The target was the HTH hxlR-type domain-containing protein from Lactococcus.

Target sequence: MYLNEFDATMKLIQGKWKIYIIYYIHEQDTTRFNQLSRDLPDVSRKTLTLQLRQLERDGLIVRTTTSGYPLKVEYHLTSVGLSMIPVLDTICDWGNDHISADLLAAKLCD

Starting binder sequence: SQEELYREAAEQQGKFKDALKELAAKVERSKSDPELYKKLKAEFEFTQKQFDKLSAAFDKYKAAGEERRVRRVARTFKQFAKHIEAVLKQ

In silico complex, binder last:
Amino acid sequence: MYLNEFDATMKLIQGKWKIYIIYYIHEQDTTRFNQLSRDLPDVSRKTLTLQLRQLERDGLIVRTTTSGYPLKVEYHLTSVGLSMIPVLDTICDWGNDHISADLLAAKLCD
Amino acid sequence: SQEELYREAAEQQGKFKDALKELAAKVERSKSDPELYKKLKAEFEFTQKQFDKLSAAFDKYKAAGEERRVRRVARTFKQFAKHIEAVLKQ
């Protein structure tokens, strides 16, 4: 049981990598594990697999595989995941307005 | 150009709207199957709500000249349409 709606929502996206993964999948027509792994070199493949499993379990992404050869594994945002994008954009706007760019290692939502 | 961006975004908005019309029709056709009907109706109501919210955001961002946000809304329109198309194929 969650304490409140904010507790529940934050548990879906908390941590170092989940928001980046969501935005990356949103930016691409197709997203595959190896592309994410290359774009997140500081994340071990084991950790990336765990993050993706958690996002899938929580209903924010879906993993699909082709039936053909070679087998292709792709990630897409679910409708719930897509509905999170404007929420994250609003958080990002607040950050851009109130947090110095000098304190940011990277900008994510542009 | 800004004009090209807004036209492309409106095109994606239209594709989402068209996908919603198809989903609404499938919901109506599914009434004789209670489990399918319940699932498709919930999907339609959720995505219709998202379409309305995104369309309002689209209008707001266009009026403000916020091209970056218009690009993101367009991508969101596109991906919702693709999601509905996948739902329709089940």

All structures and binding changes described here were predicted by computation, not observed in experiments.

With F46Y and F80T engineered into the binder, the target was predicted to find it a looser partner. Binder Y46 still lay against target S79 and V80, and its hydroxyl made a hydrogen bond to target S83. Threonine, however, only grazed target L82, where binder F80 had covered both S79 and L82. The lost surface may have outweighed the new bond. The starting design remained the current lead.

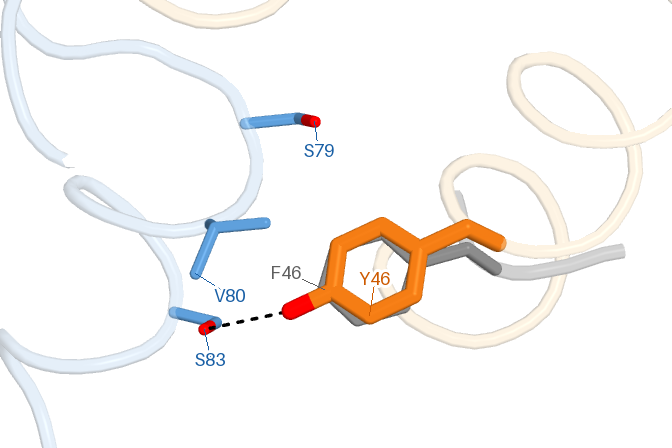
F46Y beside target S79, V80 and S83, with the old side chain gray, the new one orange and target residues blue. The close-ups each come from a single predicted structure, whose polar contacts are dashed; a bond that most other predictions lack is treated as absent in the text.

The prediction for R72E with R75A was a setback. Binder R72 had formed salt bridges with target E27 and D89, whereas glutamate brought a like charge close to D89. Alanine at binder position 75 gave up another bridge to target E27. Both mutations probably worsened the electrostatic match with this acidic patch.

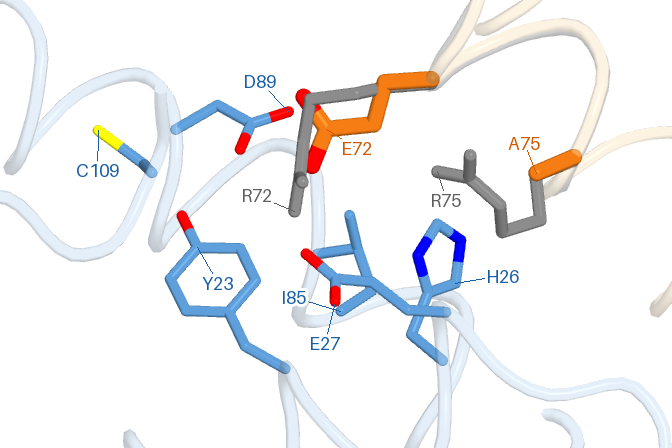
R72E and R75A with target Y23, H26, E27, I85 and D89.

The E43T, R72Y candidate was expected to bind far more weakly than the current lead. No reliable bound arrangement emerged, so its contacts could not be read. Binder E43 had only brushed target S79, which made the loss of the R72 salt bridges the likelier cause, though an unproven one.

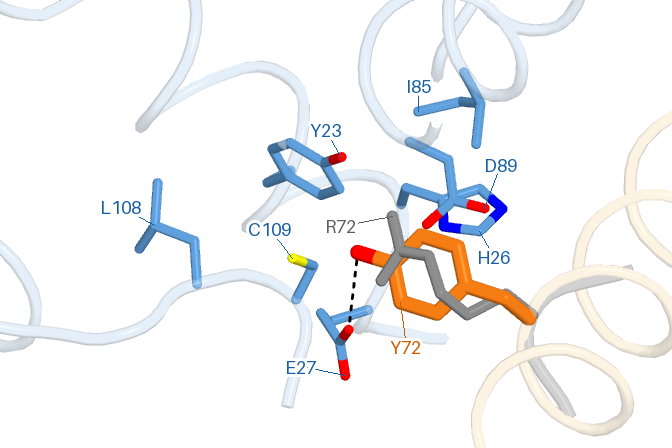
R72Y among target Y23, H26, E27, I85 and D89.

Versus the current lead, the R72N, F80L, H83Q candidate was modelled as much the weaker binder. Binder L80 preserved contact with target S79 and L82, and binder Q83 added hydrogen bonds to the target backbone at L77 and S79. But asparagine offered only a hydrogen bond to target D89, and binder R75 and K78 also lost their salt bridges. Neutral bonds apparently failed to compensate.

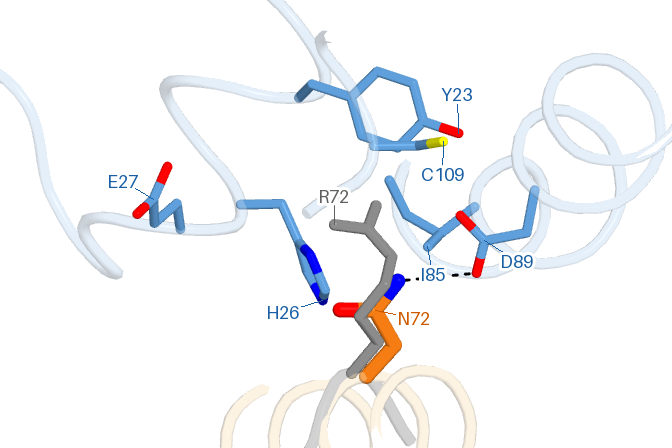
R72N near target Y23, E27 and D89.

The computed affinity of the E43I, R75Y candidate came out far behind that of the current lead. Isoleucine found no lasting partner. Tyrosine exchanged the salt bridge with target E27 for hydrogen bonds to target D29 and the Q28 backbone. Nearby, binder K78 lost its bridge to target D29 and binder Q79 released target H26, suggesting a local disruption that new contacts elsewhere could not offset.

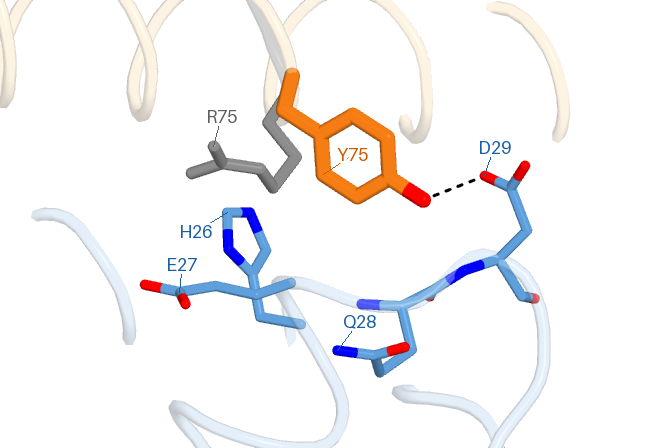
R75Y beside target H26, E27, Q28 and D29.

Once E43Q, R68K and F80R were built in, the binder was predicted to be a far looser partner. The complex could not be modelled with confidence, leaving the cause uncertain. Binder F80 had rested against target S79 and L82, and a charged arginine would plausibly be costly to bury beside that leucine.

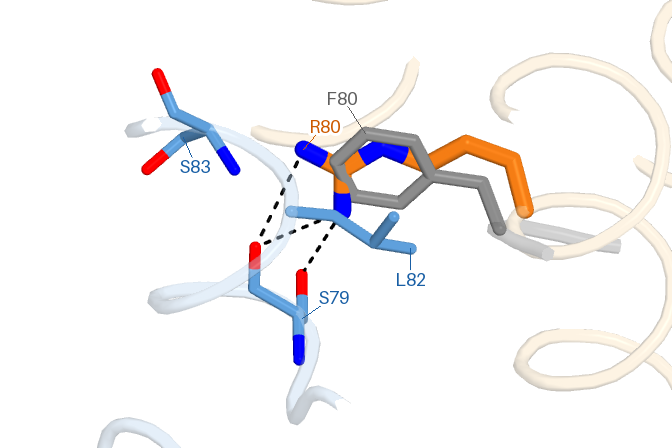
F80R with target S79, L82 and S83.

For F46Y with R72N, the computed verdict was a step backward. Binder Y46 again hydrogen-bonded to target S83. Binder N72 hydrogen-bonded to target D89 but no longer reached target Y23 or E27. As in the earlier asparagine candidate, binder R75 also lost its bridge to target E27, so the cost may have spread beyond the mutated position.

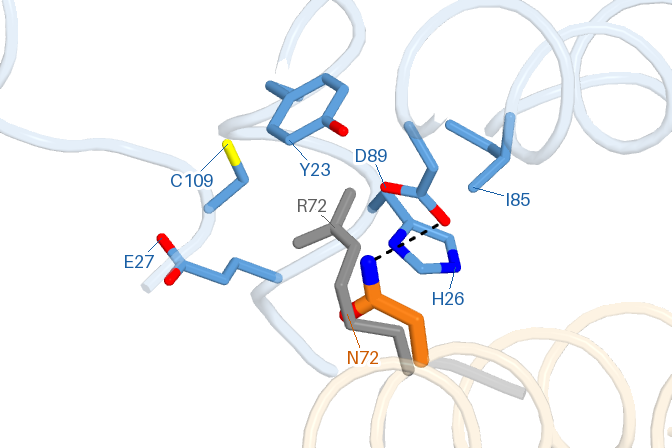
R72N among target Y23, H26, E27, I85 and D89.

One would have expected the F46V, R68E, R72V candidate to hold the target far more weakly than the current lead did. Binder V46 reached target S79 but no longer V80 or S83, and binder V72 made only glancing contacts. Reversing the charge at binder position 68 removed its salt bridge to target D110. Losses at separate sites probably added up.

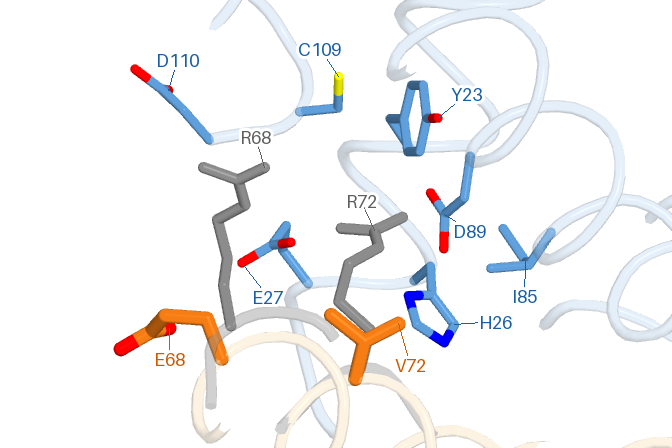
R72V and R68E with target H26, I85, D89 and D110.

Against the current lead, the F46Y, R68K, R72T candidate was predicted to be the weaker binder. Lysine preserved the salt bridge to target D110, and tyrosine kept a ring against target S79 and V80, while threonine scarcely reached target H26, I85 and D89. The retained charge and ring may explain why the decline was milder than in the preceding candidate.

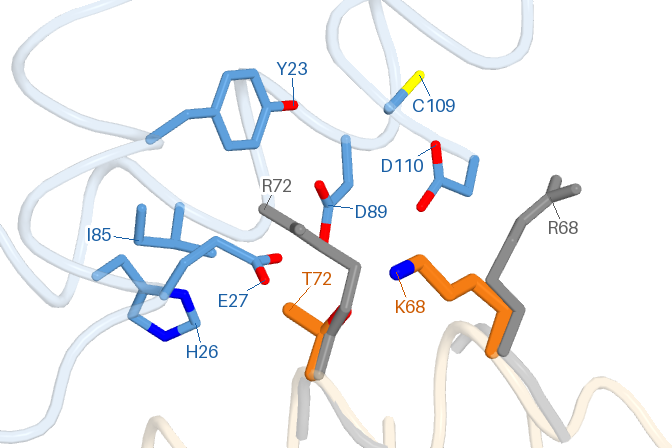
R72T and R68K near target H26, I85, D89 and D110.

The modelled affinity of the E43D, L54F, F80L candidate fell far short of the current lead's. Aspartate, like the glutamate before it, only brushed target S79. Binder F54 gained contact with target S83 and P86, and binder L80 kept the partners of F80. Although binder R69 lost a hydrogen bond to the backbone of target D89, the contacts did not explain so large a drop.

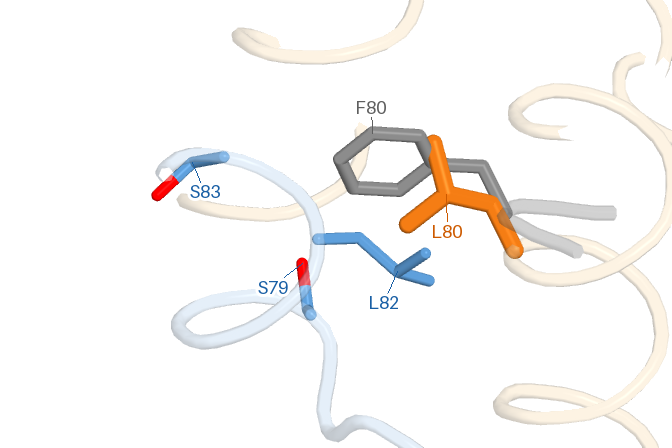
F80L beside target S79, L82 and S83.

Introducing F46V and F80A was predicted to give the target a looser partner. Between them, the binder's phenylalanines had covered target S79, V80, L82 and S83, a stretch their small replacements hardly reached. Binder T47 and Q50 formed new hydrogen bonds with target S79, but these seemed a poor exchange for broad aromatic surfaces.

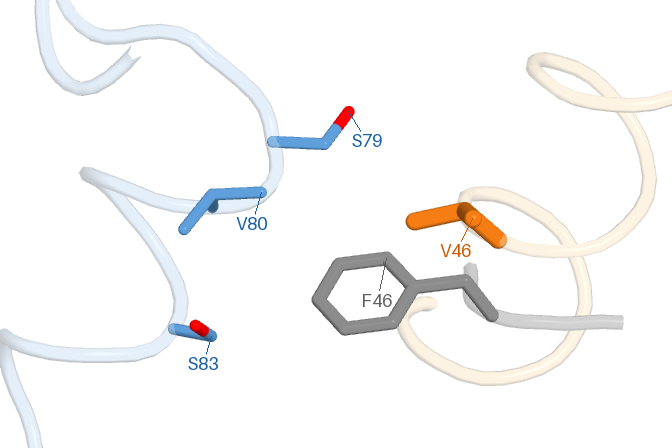
F46V with target S79, V80 and S83.

The forecast for R68L, R72E and F80I together was a severe setback. No trustworthy complex was obtained. The mutations removed arginines that had paired with target E27, D89 and D110 and added a negative charge, so an electrostatic mismatch was a reasonable guess, perhaps compounded by the lost ring.

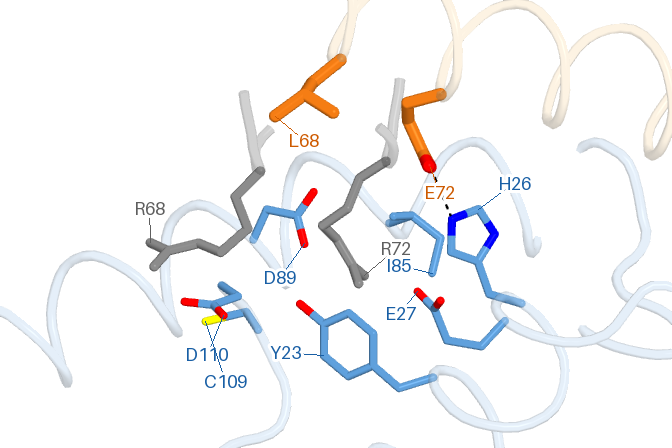
R72E and R68L near target E27, D89 and D110.

The R72Q, R75K, F80Y candidate was expected to bind about as tightly as the current lead. Glutamine surrendered the R72 salt bridges but lay along target H26, I85 and D89, while lysine maintained the bridge to target E27. Binder Y80 kept the ring's contacts and added hydrogen bonds to the target backbone at S79 and S83, and binder R69 now paired with target D89. Gains and losses apparently balanced, and the starting design stayed the lead.

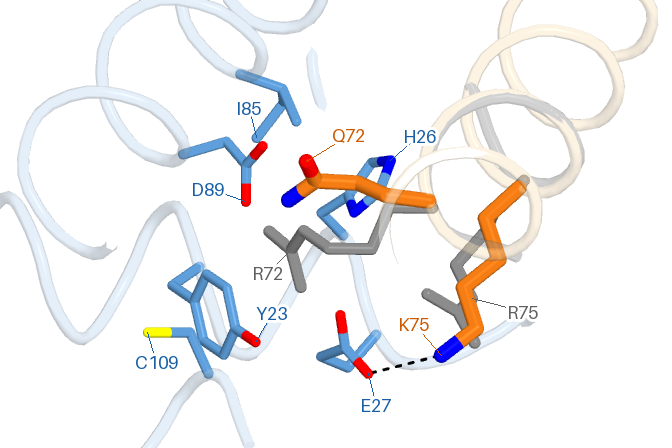
R72Q and R75K with target H26, E27, I85 and D89.

Relative to the current lead, the R75M, T76I, F80S candidate was computed to be the weaker binder. Isoleucine traded a hydrogen bond to target H26 for nonpolar contact with target L82, I85 and P86. Methionine could not pair with the charge of target E27, however, and serine left target L82 almost untouched. Those losses may have masked any benefit from the isoleucine.

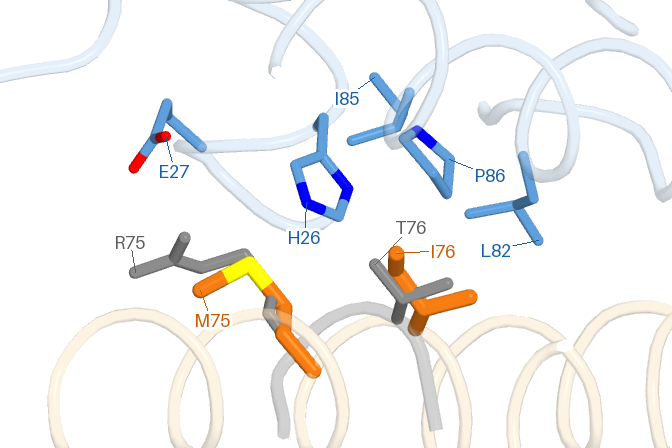
T76I and R75M beside target H26, E27, L82, I85 and P86.

In predicted affinity, the R72W, R75N candidate trailed the current lead by a wide margin. Tryptophan spread across target Y23, H26, I85 and D89 and hydrogen-bonded to target E27, while asparagine bonded to the backbone of target H26. Despite this extensive contact, neither could supply a countercharge for E27, a possible reason for the decline.

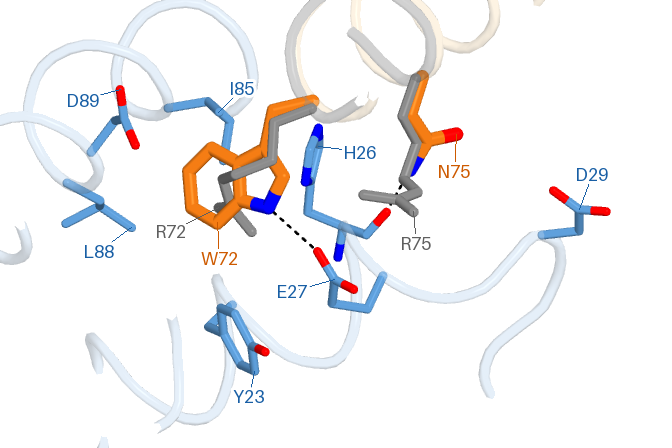
R72W and R75N among target Y23, H26, E27, I85 and D89.

With R72Y and K78N in place, the target was expected to find the binder a much looser partner. Tyrosine retained only the contact with target Y23, asparagine lost the salt bridge to target D29, and binder R69 let go of target D89. The binder's grip thus seemed to slacken at several acidic residues at once.

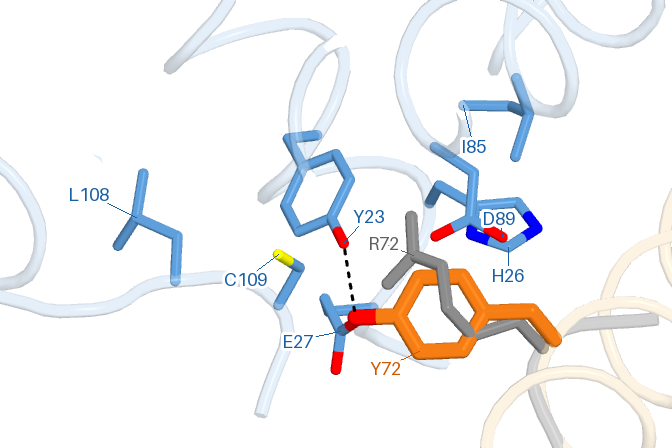
R72Y beside target Y23, E27, I85 and D89.

The prediction for R72M, R75K and F80Y together was an improvement. Methionine lay against target I85 and D89, and binder R68 and R69 took over the charge pairing with D89. Binder K75 bridged to target E27, and binder Y80 again bonded to the target backbone. Only methionine in place of glutamine separated this candidate from the earlier neutral one, suggesting that a flexible nonpolar chain suited position 72 when its neighbours satisfied the acids. All three mutations were carried forward in the new lead.

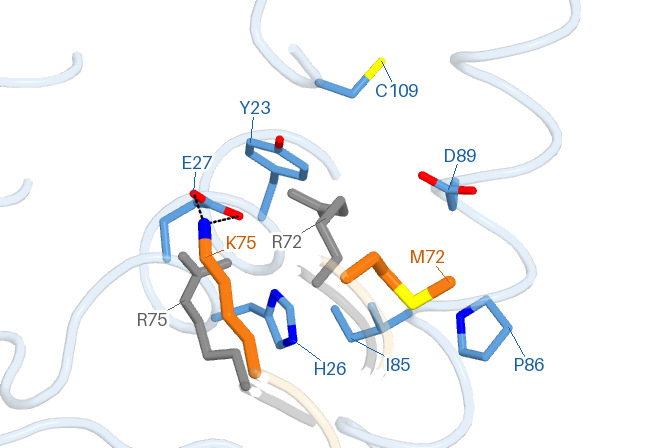
R72M and R75K with target H26, E27, I85 and D89.

Adding Q79G and A86R was expected to make the binder hold the target more tightly than the current lead did. Glycine gave up hydrogen bonds to the target backbone at H26 and Q28 and only skimmed target L82. Binder R86 lay against target H76 and hydrogen-bonded to it, where alanine had made no stable contact, and binder H83 gained contact with target L82. The longer reach of arginine, the room left by glycine, or both may have helped, as neither was tried alone. Both mutations were kept.

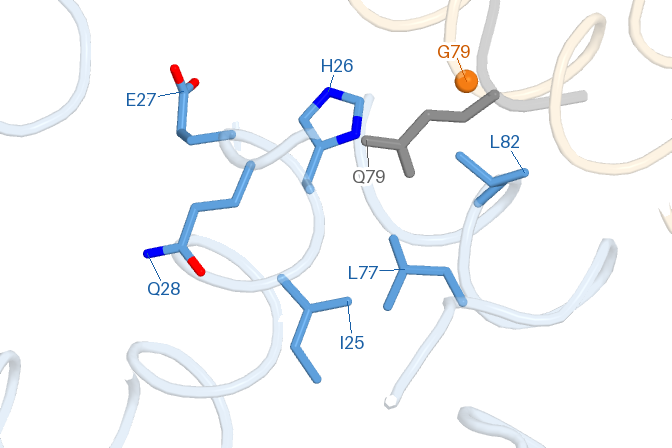
Q79G near target H26, Q28, L77 and L82.

The best design overall combined R72M, R75K, Q79G, F80Y and A86R. It was predicted to bind far better than the starting design, through a confidently modelled interface.

Final binder sequence: SQEELYREAAEQQGKFKDALKELAAKVERSKSDPELYKKLKAEFEFTQKQFDKLSAAFDKYKAAGEERRVRMVAKTFKGYAKHIERVLKQ

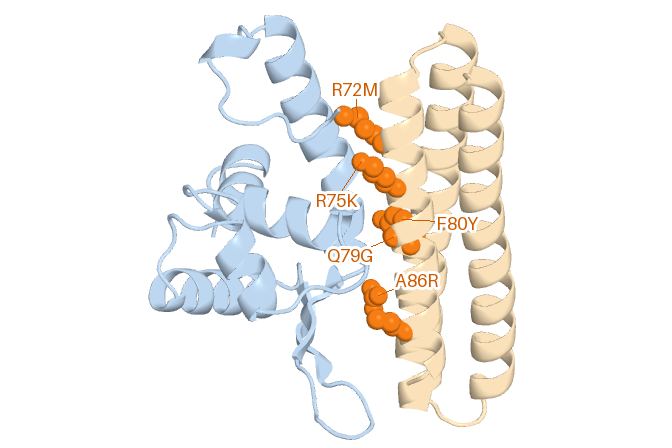
The whole final complex, with the target pale blue, the binder pale orange and the side chains that differ from the start as orange spheres.

For this target, the predictions favored aromatic rings at binder positions 46 and 80, covering target S79, V80, L82 and S83. The best design used phenylalanine at 46 and, at 80, a tyrosine that also bonded to the target backbone. Around this patch they favored positive charges on the binder's third helix: R68 and R69 facing target D93, with R68 also reaching target D97, K75 facing target E27, and K78 and K82 facing target D29. Binder position 72 did best as methionine, in company with K75 and Y80, and glycine at 79 was favored jointly with an arginine at 86 that reached target H76.

The features to avoid, all inferred from combined mutations, were acidic residues at binder positions 68 and 72, short or aromatic side chains at 72, loss of the positive charge at 75 or 78, and removal of the ring at 46 or 80. Extra hydrogen bonds were generally not predicted to make up for an uncovered central patch or for target acids left unpaired.